The target is a DUF551 domain-containing protein from a marine sediment metagenome.

Target sequence: MNECKWISADHLPPNVDYGWSDRVLICQFKPGDLHPMLLLASYNFPSGEWRSAMGIIENVTHWQPLPDYPREEGR

Starting minibinder sequence: MRRLSERERGERELDEAAERMMEKLERLAKEVEDDKAARELARYLRKEVESSGLSPAYKADLISILREIERRGLEAFRRFLEIWRRNRQ

All structures and binding outcomes here are computed predictions, with no experimental measurements behind them.

## Variant 1: positions 76 and 83

Changing the binder's A to V at position 76 and I to V at position 83 is predicted to leave it less able to bind. In the starting design, our first reference, these helix 4 residues face the target: A76 grazes target M37, and I83 rests against target M54 and I57. The variant cannot be placed reliably on the target, so its contacts offer no explanation. Neither substitution is kept.

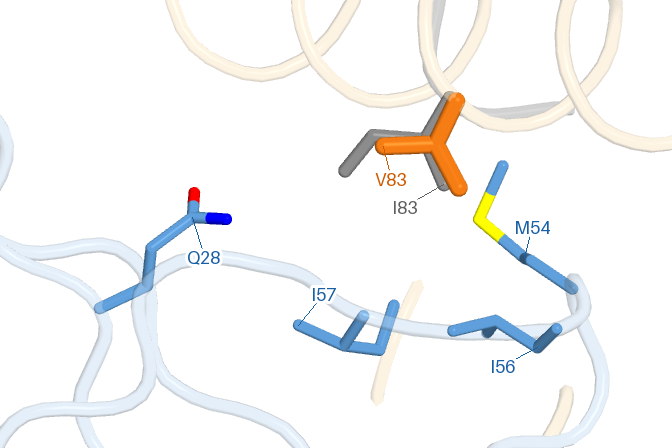
I to V at position 83, with the old side chain gray, the new one orange, and target Q28, M54, I56 and I57 blue. Dashes in these pictures mark polar contacts in a single prediction; the text counts only contacts that most of the models share.

## Variant 2: positions 11 and 80

Substituting E to T at position 11 and F to Y at position 80 hurts predicted binding. Binder E11 in helix 1 only brushes target W20, whereas F80 in helix 4 packs against target L39 and M54. A hydroxyl may be unwelcome on that nonpolar patch, but no dependable model of the complex emerges to show it. The reference stands.

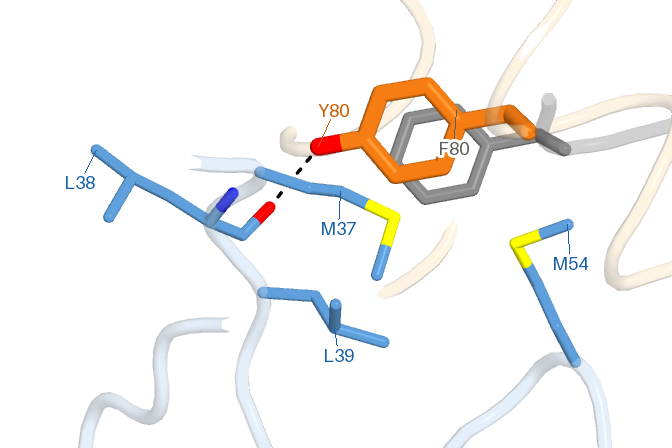
F to Y at position 80, beside target M37, L38, L39 and M54.

## Variant 3: positions 16 and 61

With E to R at position 16 and D to E at position 61, modelled binding is far stronger. Position 16 in helix 1 makes no lasting target contact in either form. In helix 3, E61 preserves the salt bridge of D61 to target R23 and adds a hydrogen bond to the backbone of target A53. Its extra methylene plausibly supplies the reach, although R16 may also contribute. This variant becomes the reference.

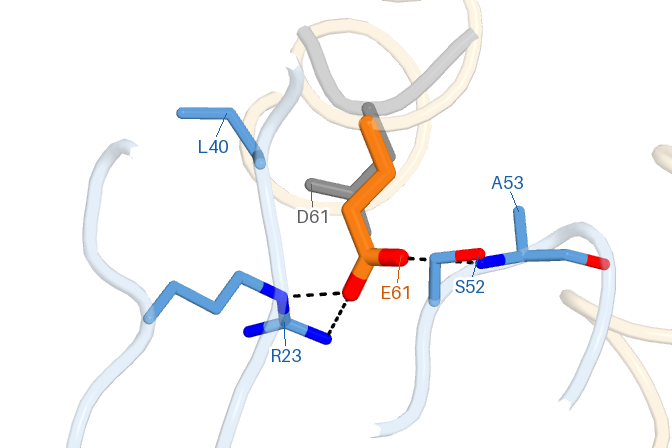
D to E at position 61, near target R23, L40, S52 and A53.

## Variant 4: positions 61 and 68

The variant with E to D at position 61 and E to K at position 68 is expected to be much less able to bind. In the reference, E68 in helix 3 lies against target M37 and L38 and hydrogen-bonds to the L38 backbone. Reversing its charge while shortening E61 may disturb both anchors, but the variant's bound position is too uncertain to tell. Both glutamates stay.

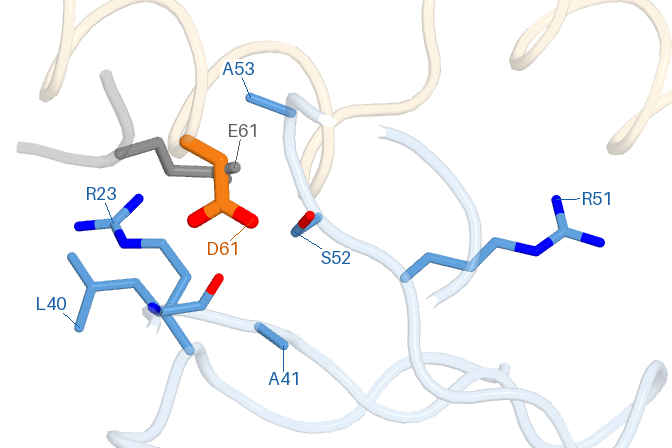
E to D at position 61, near target R23, L40, S52 and A53.

## Variant 5: positions 11 and 72

Substituting E to Q at position 11 and R to H at position 72 helps predicted binding. Q11 makes only a glancing contact with target S52. In helix 3, H72 gives up the arginine's hydrogen bond to the target P36 backbone and forms one with target H35, against which it still packs. Binder E75 and R79 also gain hydrogen bonds to H35, suggesting that the compact ring lets its neighbors settle closer. The two substitutions are not tested separately, and both are carried forward.

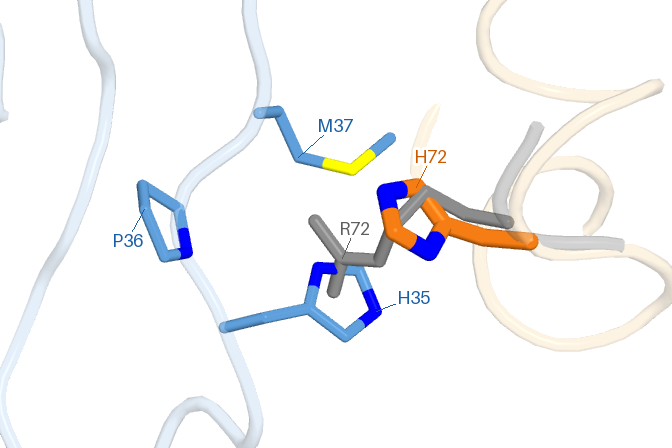
R to H at position 72, beside target H35, P36 and M37.

## Variant 6: position 58

With Y to N at position 58, computed binding is stronger than for the reference. The tyrosine in helix 3 scarcely meets target R23, whereas asparagine hydrogen-bonds to it. An amide oxygen is a good acceptor for arginine, which probably explains the gain despite a lost salt bridge between binder R86 and target E58. N58 joins the reference.

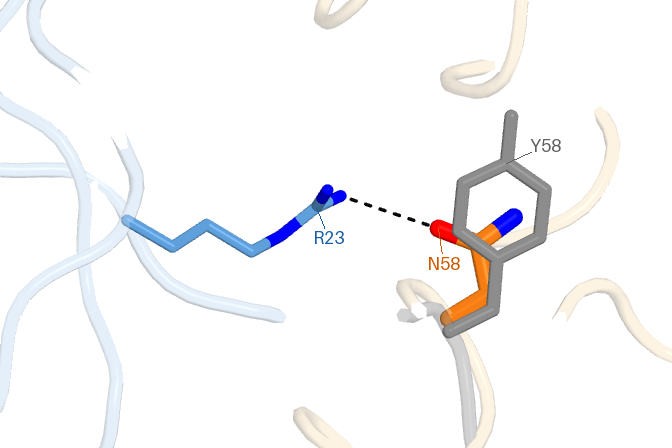
Y to N at position 58, beside target R23.

## Variant 7: positions 6 and 61

Changing E to A at position 6 and E to Q at position 61 is predicted to leave the binder far less able to bind. Position 6 in helix 1 loses its backbone hydrogen bond to target D17. Q61 still touches target R23 but lacks both the salt bridge and the bond to target A53. Since glutamine is about as long as glutamate, charge appears to matter as well as reach, though A6 may share the blame. Neither is kept.

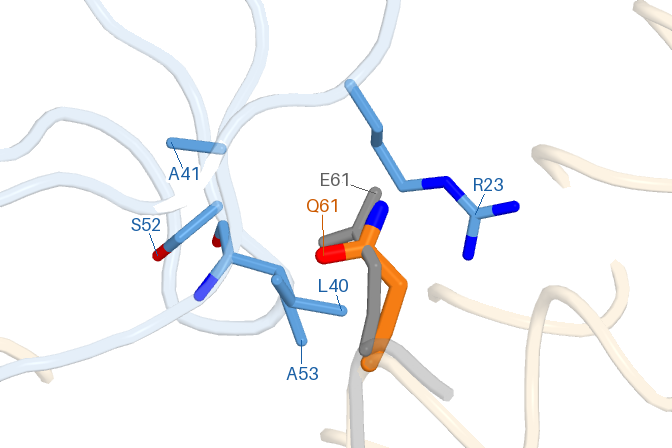
E to Q at position 61, near target R23, L40, S52 and A53.

## Variant 8: positions 4 and 14

Substituting L to V at position 4 and L to W at position 14 greatly hurts modelled binding. Loop position 4 loses a faint contact with target Y18. In helix 1, W14 keeps the leucine's contact with target A53, hydrogen-bonds to its backbone and reaches target M54. However, binder A18 leaves A53, and N58 releases target R23. The bulky indole may make its contacts at the expense of others. The reference is unchanged.

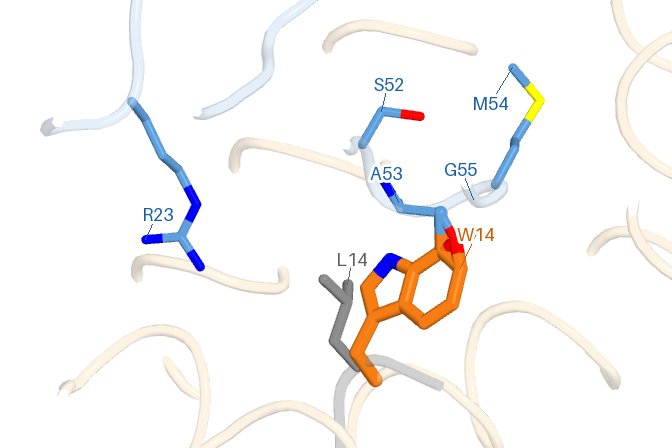
L to W at position 14, near target R23, A53 and M54.

## Variant 9: positions 68 and 76

With E to Q at position 68 and A to S at position 76, predicted binding is far weaker. Q68 retains the bond to the target L38 backbone, but both positions lose their packing against target M37. Binder S64 also loses its hydrogen bond to the target L40 backbone. A poorer fit along this strand is a likely cause, with neither substitution singled out. Both are dropped.

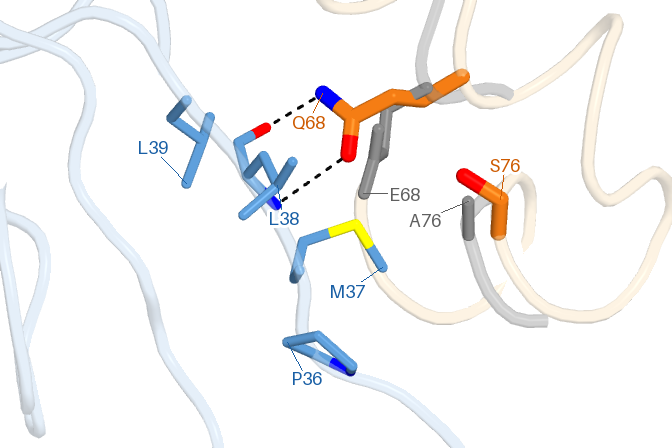
E to Q at position 68 and A to S at position 76, along target P36, M37, L38 and L39.

## Variant 10: positions 5 and 87

The variant with S to I at position 5 and N to R at position 87 is expected to bind less well. Loop residue S5 lies against target D17 and Y18, while I5 finds no steady partner. In helix 4, N87 fits against target M54, G55 and I56 with hydrogen bonds to their stretch of backbone; R87 trades all this for a bond to the target A53 backbone. Short polar side chains seem to suit both sites, and the reference keeps them.

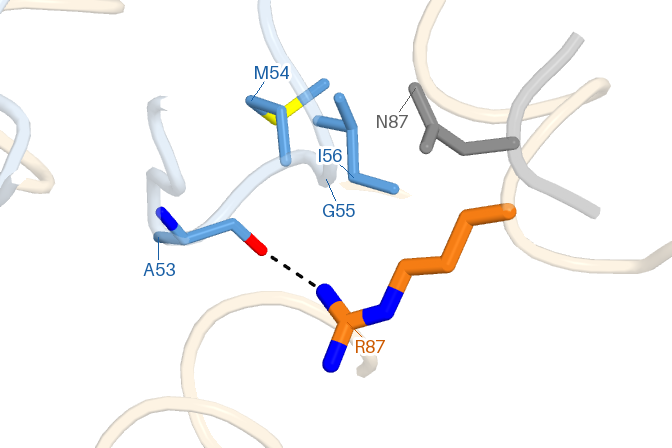
N to R at position 87, beside target A53, M54, G55 and I56.

## Variant 11: position 64

Substituting S to T at position 64 neither helps nor hurts predicted binding appreciably. This helix 3 residue still packs against target L39 and L40 but no longer hydrogen-bonds to the L40 backbone. A salt bridge gained between binder R86 and target E58 may compensate. S64 remains.

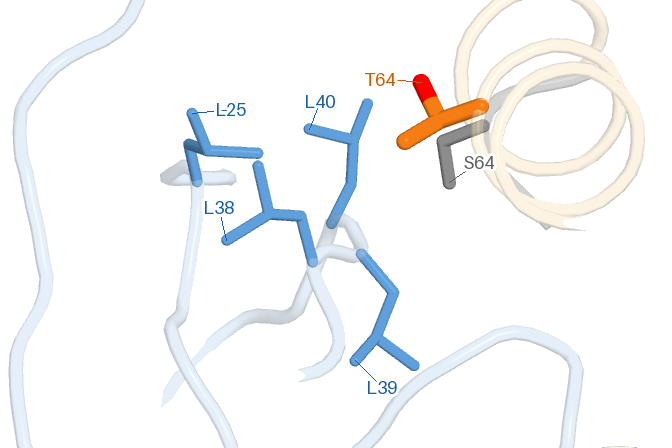
S to T at position 64, near target L25, L38, L39 and L40.

## Variant 12: positions 58 and 60

With N to F at position 58 and A to N at position 60, computed binding is much weaker. Position 60 in helix 3 just skims target L40 either way. F58 leans on target R23 but cannot replace the asparagine's hydrogen bond, and binder R7 loses its bond to target D17. Together with the earlier tyrosine, this suggests that position 58 favors a small acceptor over a ring, although N60 may carry its own cost. Neither is adopted.

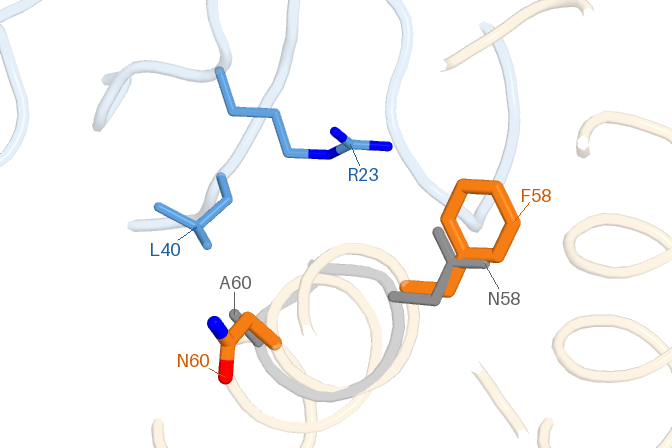
N to F at position 58 and A to N at position 60, with target R23 and L40.

## Variant 13: position 52

Changing S to E at position 52 is predicted to leave the binder better able to bind. This binder loop position has no persistent target contact before or after, so direct contacts do not explain the result. The effect may be indirect: binder E61 now packs against target S52, and I83 against target I57. E52 enters the reference.

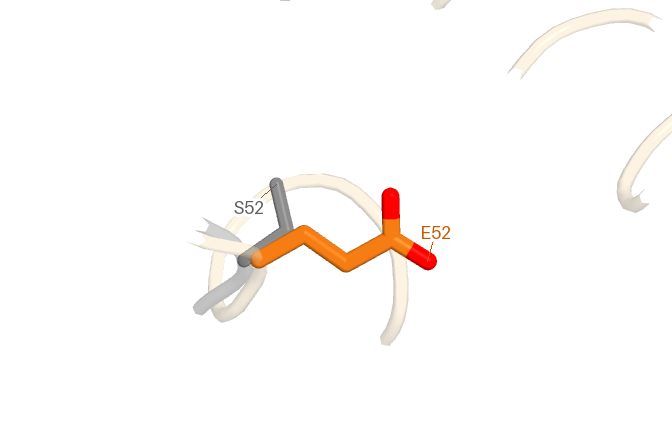
S to E at binder position 52, with no target residue close enough to draw.

## Variant 14: positions 23 and 80

Substituting E to A at position 23 and F to V at position 80 hurts modelled binding. Binder position 23 in helix 1 has no steady target partner in either form. F80 spans target M37 and M54, whereas V80 reaches only M54, and binder M22 loses contact with that methionine. Valine is probably too small to cover the patch, though A23 is not tested alone. The reference stands.

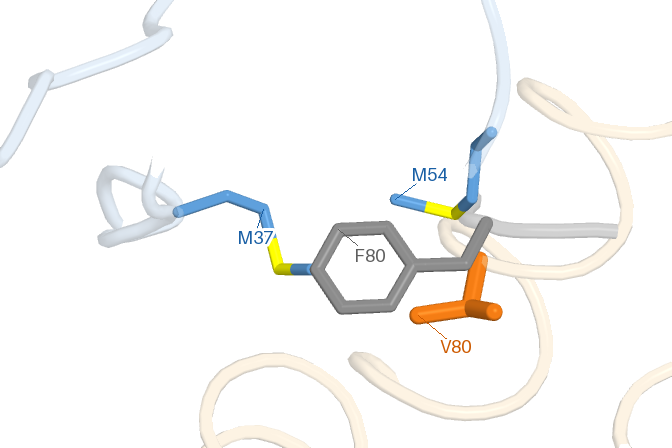
F to V at position 80, with target M37 and M54.

## Variant 15: positions 7 and 57

With R to Y at position 7 and A to F at position 57, predicted binding is far weaker. In helix 1, Y7 stays against target W20, reaches target S42 and removes a positive charge near target R23, but loses the backbone bond to target D17. In helix 3, where A57 only grazes R23, F57 bonds to it through the binder backbone and touches target L66. Meanwhile, binder S64 parts from target L40 and H72 from target M37, so the rings may displace helix 3. Both are discarded.

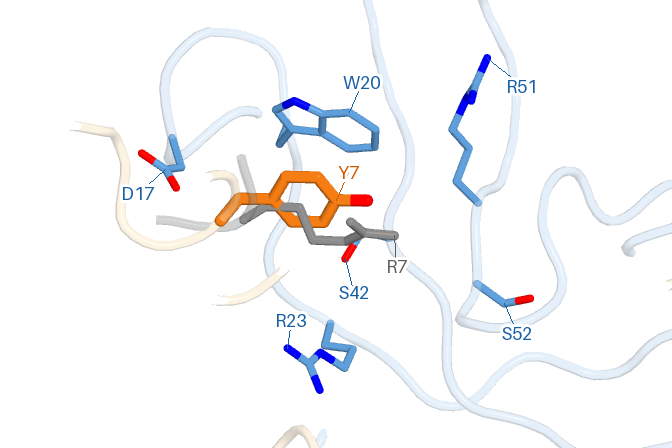
R to Y at position 7, near target D17, W20, R23 and S42.

## Variant 16: position 64

Changing S to T at position 64, now alongside E52, is expected to leave the binder less able to bind. Threonine again keeps the packing and loses the bond to target L40, which alone cannot explain the different outcome. This time binder H72 also leaves target M37, and E75 loses its bonds to the backbone of target L34 and H35. These wider losses may account for the difference. S64 stays.

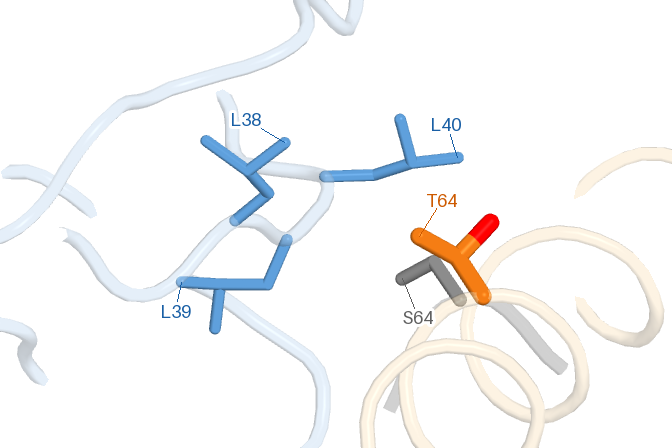
S to T at position 64, beside target L38, L39 and L40.

## Variant 17: position 47

Substituting K to R at position 47 leaves predicted binding about the same. This is consistent with a helix 2 site that keeps its charge and makes no sustained target contact in either form. K47 is retained.

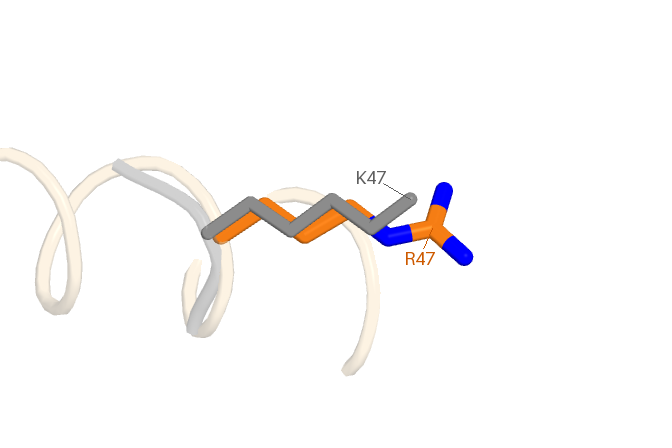
K to R at position 47, with no target residue close enough to draw.

## What the predictions favor

The best design carries Q11, R16, E52, N58, E61 and H72. It is predicted to bind far better than the starting design, and its interface is modelled with confidence.

Final sequence: MRRLSERERGQRELDRAAERMMEKLERLAKEVEDDKAARELARYLRKEVESEGLSPANKAELISILREIERHGLEAFRRFLEIWRRNRQ

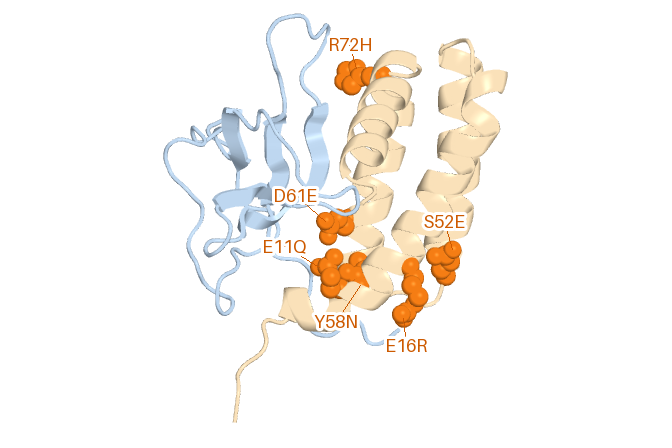
The final complex, with the target pale blue, the binder pale orange and the side chains that differ from the start as orange spheres.

The predictions favor a binder that meets target R23 with well-fitted polar groups: a small hydrogen-bond acceptor at position 58, and a glutamate at 61 that is long enough to reach the target A53 backbone as well. Further along helix 3, S64 and E68 bond to the backbone of the target strand at L40 and L38. Binder H72, E75 and R79 engage the loop around target H35. Glutamate is also preferred at binder position 52, for reasons that remain unclear.

The target's M37 and M54 call for nonpolar cover, supplied by binder M22, I65, A76, F80 and W84, while L14 and A18 sit against target A53 and I83 against target I57. At the edges, the models favor short polar residues at binder positions 5 and 87, and an N-terminal segment that holds target D17, Y18 and W20.

The changes to avoid are shortening or neutralizing E61, removing the negative charge of E68, adding a methyl branch to S64, shrinking F80 or making it more polar, and placing aromatic rings at positions 7, 14, 57 or 58. Most of these cautions are inferred from paired substitutions. In these models, a bulky residue's new contacts tend not to repay the loss of hydrogen bonds elsewhere in the interface.